# Reading an antibody interface with a DUF3892 protein, mutation by mutation

The target is a DUF3892 domain-containing protein from Chloroflexota.

Target sequence: MARAKFDIVIETVRYAADGRIEMARVFERRGAAFSDHVLLSREKLLEKIKSGKKCVTGQRTEFLAGTFKTDKPVQLIGDFISTSPGANKDLLENTPIF

Starting antibody Fv: VH: EVKLEESGGGLVQPGGSMKLSCAASGFTYNLGTVDWVRQSPEKGLEWVAEIEDKDEGYAIHYAESVKGRFTVSRDDSKSSVYLQMNSLRAEDTGIYYCSGFAKSYWGQGTLVTVSA VL: QVVLTQSPGIMSASPGEKVTITCSASSSVDNIYWFQQKPGTSPKLWIYSTSNLASGVPARFRGSGSGTSYSLTISRMEAEDAATYYCQQNYSNPQTFGGGTKLEIK

Folding the sequences together gives this model.
Amino acid sequence: MARAKFDIVIETVRYAADGRIEMARVFERRGAAFSDHVLLSREKLLEKIKSGKKCVTGQRTEFLAGTFKTDKPVQLIGDFISTSPGANKDLLENTPIF
Amino acid sequence: EVKLEESGGGLVQPGGSMKLSCAASGFTYNLGTVDWVRQSPEKGLEWVAEIEDKDEGYAIHYAESVKGRFTVSRDDSKSSVYLQMNSLRAEDTGIYYCSGFAKSYWGQGTLVTVSA
Amino acid sequence: QVVLTQSPGIMSASPGEKVTITCSASSSVDNIYWFQQKPGTSPKLWIYSTSNLASGVPARFRGSGSGTSYSLTISRMEAEDAATYYCQQNYSNPQTFGGGTKLEIK
């Protein structure tokens, strides 16, 4: 089967007082379609990325269900979840806070 | 400190049954998906089964070689995962590991020997 | 299922020597995971998602590759690196492991 370009789209993020991601509001691939909004804790997000899920930031395209305008890939850099190469903290660039 | 500990292995005759346990301690977050992986000199490392966490609906998948004979289950209140093995065969012999959080954590393994 | 073929099966390296272990997949996968195992111990996650070093793994290790061809490289062999290394894929069900590469120190 052709490999999916992404499995998780992070639309908004909440940071804890210490600057780490507390949780993310995402869309998740469920077979051929995407879920509605799901809240992922930092730990759940970390597990999914480590297990090979392709994670990007972005937003759902208005009026086109199941399509997305993606922005940046999300990576693990050391112990950090980041869109920025060389990161020394959690940071999802250009991602609205909720 | 995060620890996983398998138990329940031993010697069993072909056709017999055995139940393995995997106890987790030291987690400040859930263990995530738990895999059972076995190891033998003949086959090396072999994935056996997985059980996903509550957030994923506790979905279960088995290797074809054990489907119908093995049952994985999970009790989050005890931070434990179980592998019920029935109709055991010589080729099921090996060291059985549980592994959690995208295989970031592994127990020490428990030996299962299936021999007449 | 996806068959992972590791090469070589066994090798020796002197301290300071560059080591490369390969993992070839029978069909394309998205990532390869590497595990280190020493005698009498359980496997340890060493490299995840092809190129990311697990916590505590020395910087002399590197993972690379794509498609059907992947490798683990040690820039300068150290005695503590002697172990068996396994590659693994979870892109296609069932999950599968390579047969292992036993790396010995000279």

All structures and binding effects here are model predictions, and experiments might show something different.

## 1. What does H:F101L do?

Prediction: The antibody is far less likely to bind, by the model. H:F101 (H: and L: mark the antibody chains, each numbered sequentially; target residues have no prefix) sits in CDR-H3, against the helix residues E43, L46 and E47. With leucine, the model finds no reliable placement. In these surroundings, the smaller side chain probably covers too little of the helix.

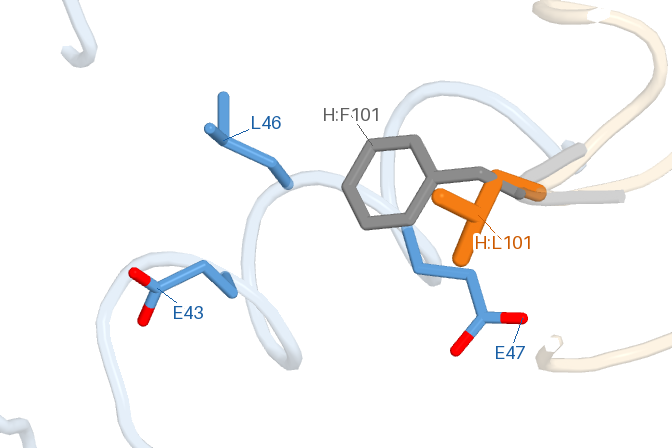
H:F101L beside E43, L46 and E47, with the old side chain gray, the new one orange and target residues blue. Each close-up shows one of several predicted models, with close polar atoms joined by dashes; the text follows the consensus of the predictions, so the two can differ.

## 2. How does L:D30Y fare?

Prediction: It is expected to hurt. In CDR-L1, the aspartate rests against R3 and K54 and forms a salt bridge with R3. Tyrosine keeps only the packing against R3, so the lost charge pairing is a likely cost.

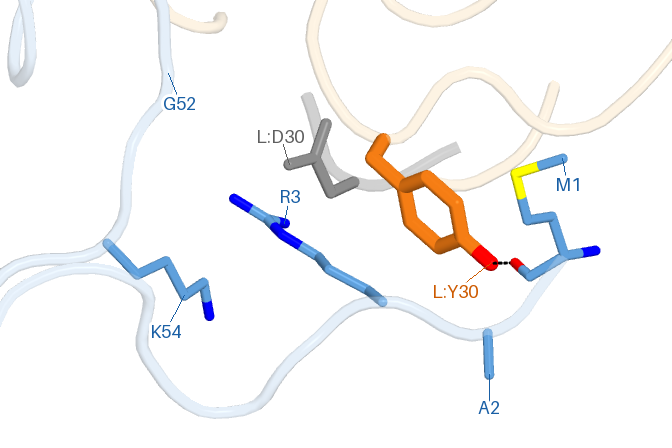
L:D30Y near R3, G52 and K54.

## 3. What about H:Y29N, L:D30Y and L:Y91D together?

Prediction: The modelled interaction gets weaker. L:Y30 lies against R3 and K54 without a salt bridge. In CDR-L3, L:Y91D gives up a hydrogen bond to the M1 backbone and only grazes R3. In CDR-H1, H:Y29N loses most of its contact with E43.

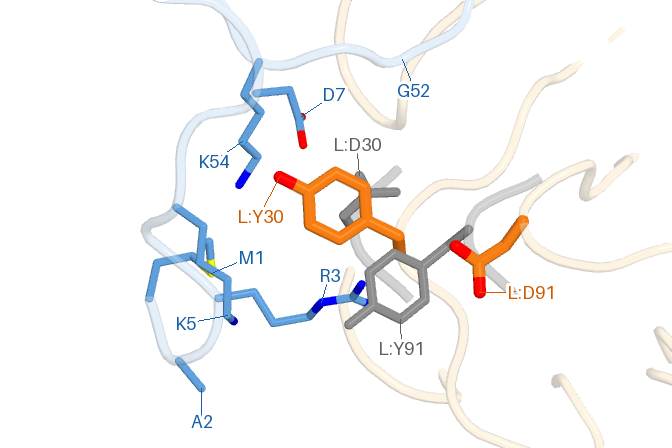
L:D30Y and L:Y91D near M1, R3 and K54.

## 4. Does H:T28K make a difference?

Prediction: Binding is expected to stay about the same. Neither threonine nor lysine makes lasting target contact from this CDR-H1 position, so the added charge has no steady partner.

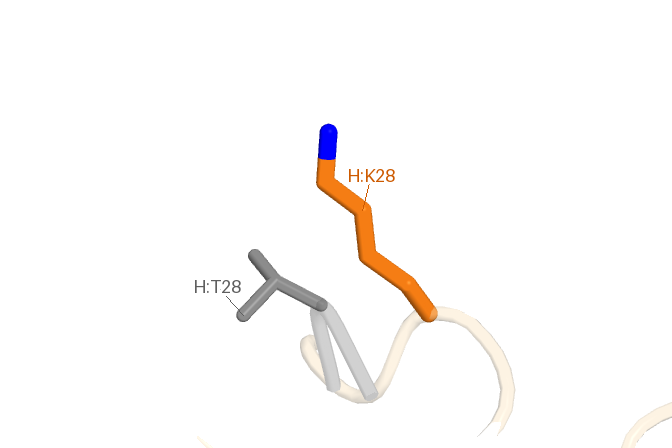
H:T28K, with no target residue close enough to draw.

## 5. What happens with L:S49L?

Prediction: This design is predicted to bind better and becomes the incumbent, the best so far. Both side chains at this CDR-L2 position only brush I49, K50 and G52, so local contacts do not explain the gain.

The differences appear in CDR-H2: H:D55 gains a salt bridge with K44 and a backbone hydrogen bond to R30, H:E56 pairs with K53, and H:D53 no longer sits near the like-charged E47. Leucine may subtly change how the antibody settles.

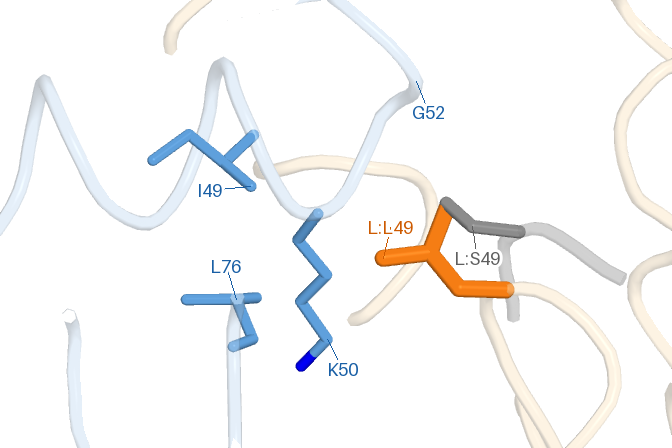
L:S49L near I49, K50, G52 and L76.

## 6. How do H:T28K, H:Y29K and H:F101L combine?

Prediction: The modelled interaction gets much weaker. H:K29 adds a salt bridge to E43, while H:K28 has no steady contact. H:L101 keeps E47 but loses E43 and L46. Hydrogen bonds from H:T33 to E47, H:S104 to K50 and L:Y91 to R3 also disappear. As round 1 suggests, the leucine may be poorly supported here.

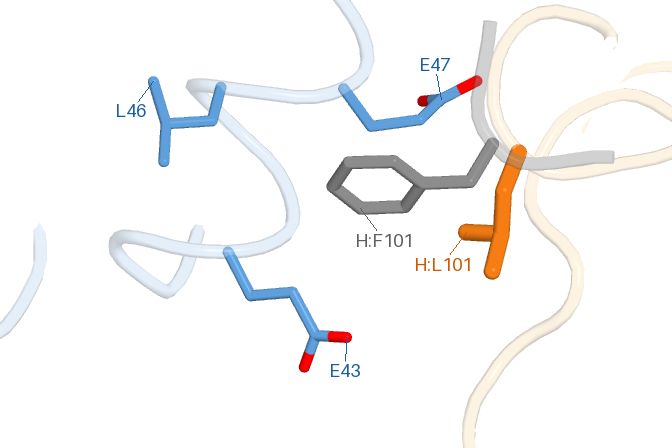
H:F101L beside E43, L46 and E47.

## 7. What comes of L:D30T, L:Y33W and L:Y91L?

Prediction: The design is predicted to bind far worse. L:Y33, in CDR-L1, hydrogen-bonds to the backbone of K50, S51 and G52, where the helix ends. Tryptophan keeps the bond to K50 but merely leans on the others.

L:T30 loses the aspartate's salt bridge, now with K54, and L:L91 loses a backbone hydrogen bond to R3. The CDR-H2 gains of round 5 vanish too, leaving no single culprit.

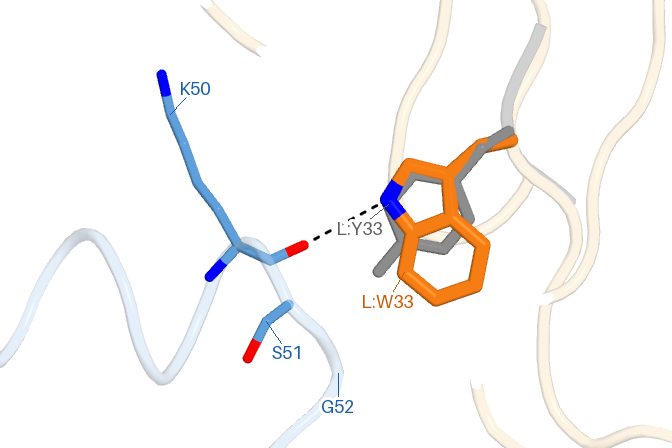
L:Y33W beside K50, S51 and G52.

## 8. What is the effect of H:G32L, H:F101L and L:A54E?

Prediction: The trio is expected to help, and it becomes the incumbent. In CDR-H1, glycine hardly reaches E47, whereas H:L32 lies across E43, K44 and E47, whose side-chain carbons offer a surface for leucine. H:L101 contacts E43 and E47. In CDR-L2, L:E54 forms a salt bridge with K50, where alanine had no steady contact.

The pose shifts: the new CDR-H2 bonds of round 5 go, H:E56 pairs with K44, and L:S55 hydrogen-bonds to D79. H:L32 may supply coverage that H:L101 lacked earlier, though this round cannot separate their contributions.

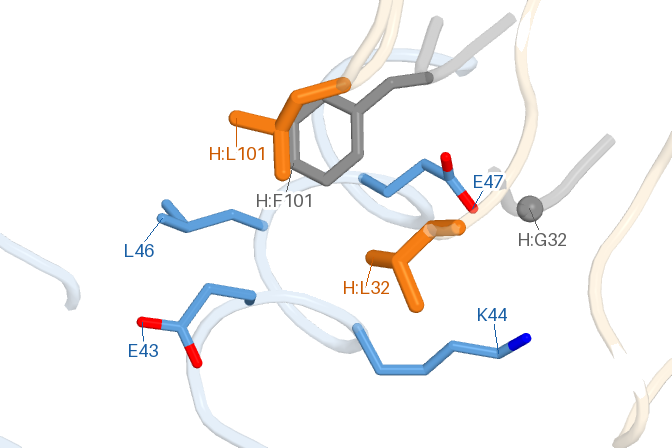
H:F101L and H:G32L beside E43, K44, L46 and E47.

## 9. Where do H:Y29D, H:E52K and L:L49S lead?

Prediction: The modelled interaction is essentially unchanged, and the incumbent stays. H:D29 trades packing on E43 for hydrogen bonds with S41 and E43. L:S49 similarly trades packing on K50 and G52 for a bond to the K50 backbone. These exchanges may roughly balance. H:E52K, in CDR-H2, has no steady contact before or after.

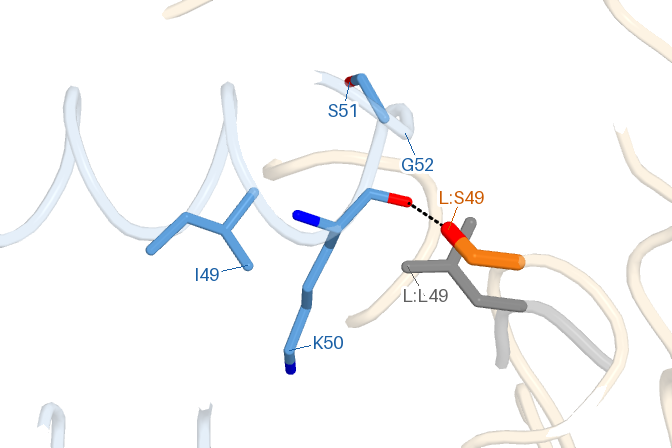
L:L49S near I49, K50, S51 and G52.

## 10. How does the model treat H:T33Y, H:E56Y and L:S55N?

Prediction: The antibody is less likely to bind, by the model. H:E56Y replaces salt bridges to K44 and K48 with packing and with hydrogen bonds to E28 and K48. That removes a like-charge approach to E28, but the lysines may prefer an acidic partner. L:N55 also loses the bond to D79. In CDR-H1, H:Y33 keeps its backbone hydrogen bond to E47.

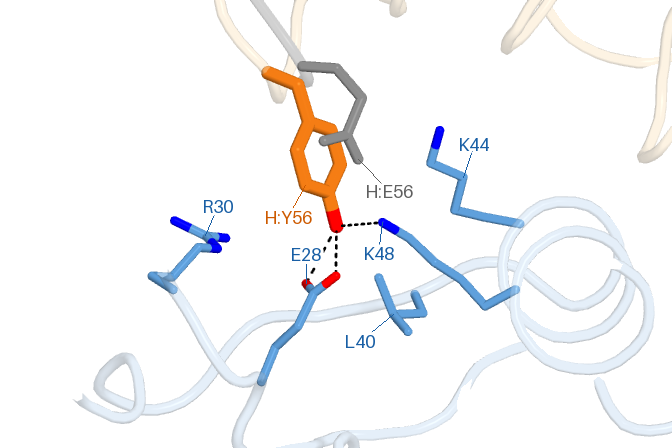
H:E56Y among E28, K44 and K48.

## 11. What follows from H:D53Y, H:D55K and L:Y48E?

Prediction: They are expected to hurt badly. No dependable pose emerges, so only the old contacts offer clues. H:D53 had a salt bridge with K44, H:D55 lay just within reach of it, and the framework residue L:Y48 rested on K50 and L76. Removing acids and adding a lysine near K44 plausibly spoils the charge match.

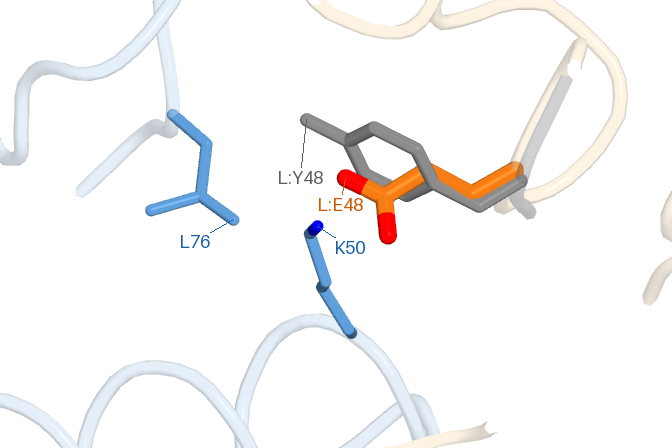
L:Y48E laid onto the incumbent's pose, near K50 and L76.

## 12. Do H:D53E, H:S104T and L:D30G change the picture?

Prediction: The design is about as likely to bind as the incumbent, which stays. H:E53 preserves the salt bridge to K44, though it comes near E47. In CDR-H3, H:T104 preserves the hydrogen bond to K50. L:D30 only skims R3 by now, which may explain why glycine is tolerated where tyrosine was costly in round 2.

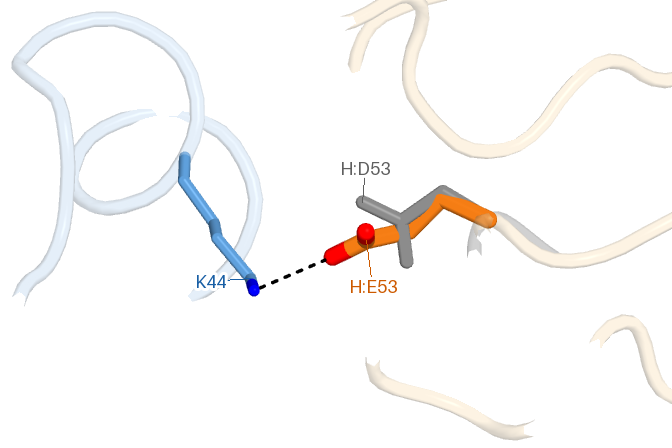
H:D53E beside K44.

## 13. What do H:Y29S, H:A102L and L:L49S bring?

Prediction: The design is predicted to bind worse. H:S29 and L:S49 exchange packing for hydrogen bonds, much like the tolerated changes of round 9. In CDR-H3, H:A102L extends its contact from K50 to E47 and S51, while H:T33 loses its backbone bond to E47. The larger side chain may crowd the helix, but it is not tested alone.

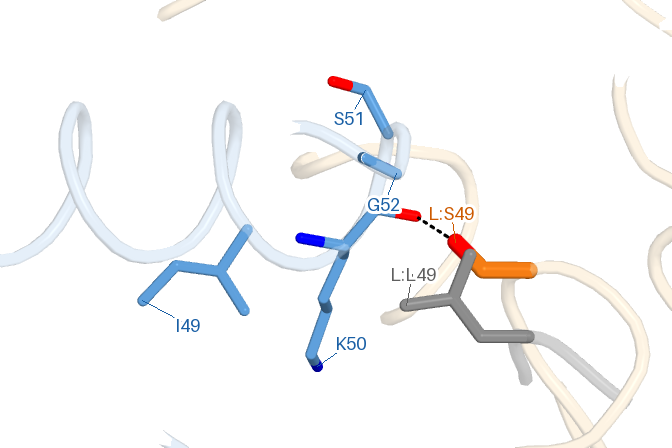
L:L49S near I49, K50, S51 and G52.

## 14. How about H:Y29P, H:E56M and L:Y33D?

Prediction: The modelled interaction weakens sharply, with no trustworthy pose. Methionine cannot reproduce the salt bridges from H:E56 to K44 and K48. Aspartate cannot donate the hydrogen bond that L:Y33 likely offers the K50 backbone. Proline removes the ring lying against E43 and may distort CDR-H1. Any of these could contribute.

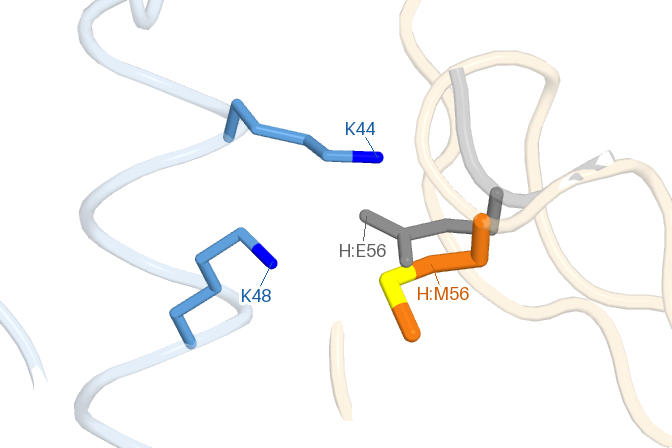
H:E56M laid onto the incumbent's pose, near K44 and K48.

## 15. What does H:Y29N do alone?

Prediction: It is expected to make little difference, and the incumbent stands. Asparagine hydrogen-bonds to E43 where tyrosine packed against it. This position apparently accepts either kind of contact.

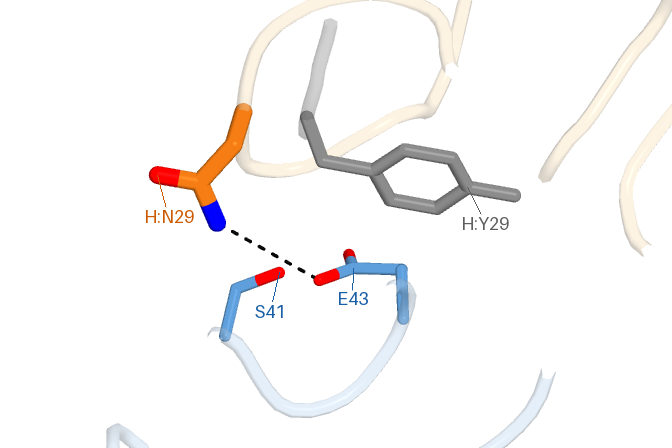
H:Y29N near S41 and E43.

## 16. What results from H:T28K, L:N31H and L:Y48S?

Prediction: The modelled interaction gets stronger, making this the incumbent. L:S48 retains contact with K50 but lets go of L76. H:K28 just reaches E43, and L:N31H, in CDR-L1, has no steady contact either way.

Nearby, L:L49 moves from G52 toward I49, H:A102 meets S51, and L:Y33 bonds to the S51 backbone, although L:S55 loses D79. Removing the bulky tyrosine may let the helix end seat better, but no single mutation can claim the gain.

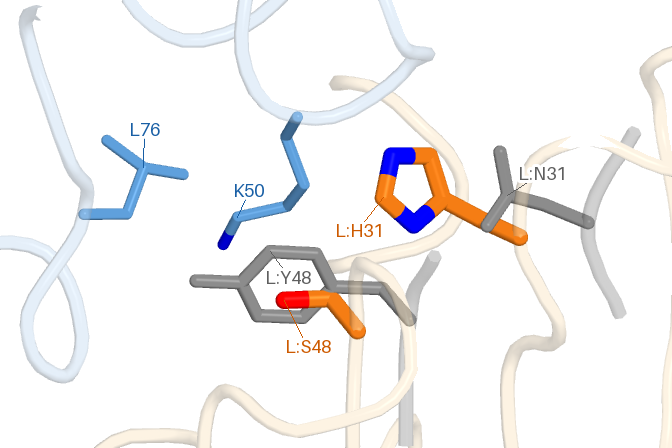
L:Y48S and L:N31H, with K50 and L76.

## 17. How do H:L32F, H:A102I and L:L49F play out?

Prediction: The antibody is much less likely to bind, by the model, which cannot place it reliably. Each mutation enlarges a residue already touching the target: H:L32 at E43, K44 and E47, H:A102 at K50 and S51, and L:L49 at I49, K50 and L76. Overcrowding is a reasonable inference.

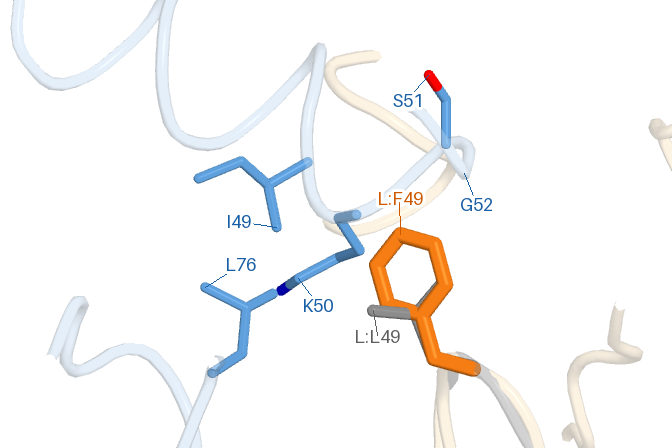
L:L49F laid onto the incumbent's pose, near I49, K50 and L76.

## 18. What do H:F27W, L:Y33Q and L:L49A do?

Prediction: They are expected to hurt. L:Q33 loses the tyrosine's hydrogen bonds to the K50 and S51 backbone, and L:A49 scarcely reaches I49 and K50. L:H31 picks up contacts with S51 and G52, apparently too little to compensate. H:F27W, in CDR-H1, has no steady contact before or after.

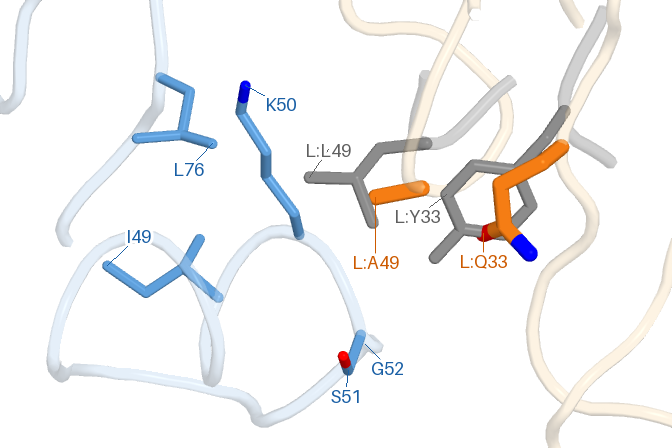
L:L49A and L:Y33Q near I49, K50, S51 and L76.

## What does this target want from a binder?

The best design comes from round 16 and carries H:T28K, H:G32L, H:F101L, L:N31H, L:Y48S, L:S49L and L:A54E. It is predicted to bind far better than the start, with a confidently modelled interface.

Final antibody Fv: VH: EVKLEESGGGLVQPGGSMKLSCAASGFKYNLLTVDWVRQSPEKGLEWVAEIEDKDEGYAIHYAESVKGRFTVSRDDSKSSVYLQMNSLRAEDTGIYYCSGLAKSYWGQGTLVTVSA VL: QVVLTQSPGIMSASPGEKVTITCSASSSVDHIYWFQQKPGTSPKLWISLTSNLESGVPARFRGSGSGTSYSLTISRMEAEDAATYYCQQNYSNPQTFGGGTKLEIK

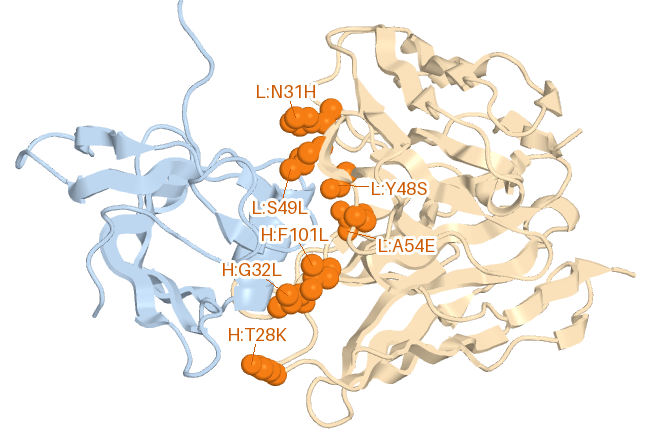
The final complex, with the target pale blue, the antibody pale orange and side chains that differ from the start as orange spheres.

The predictions favor a close fit along the helix from E43 to S51. H:L32 and H:L101 cover its first part, and the H:T33 backbone bonds to E47. Leucine at position 101 of the heavy chain fares well only in designs that also carry H:L32 and L:E54.

They also favor acids facing the helix's lysines: H:D53 at K44, H:E56 at K44 and K48, and L:E54 at K50, which also takes a hydrogen bond from H:S104. At the helix end, the preferred set is L:Y33 bonding to the backbone, small side chains at H:A102 and L:S48, and L:L49 against I49, K50 and L76. H:Y29 is more forgiving and can give way to asparagine.

The predictions argue against removing the CDR-H2 acids, replacing L:Y33, or adding bulk at H:L32, H:A102 and L:L49. These warnings come from combined mutations, so each points to a likely risk without isolating its cause.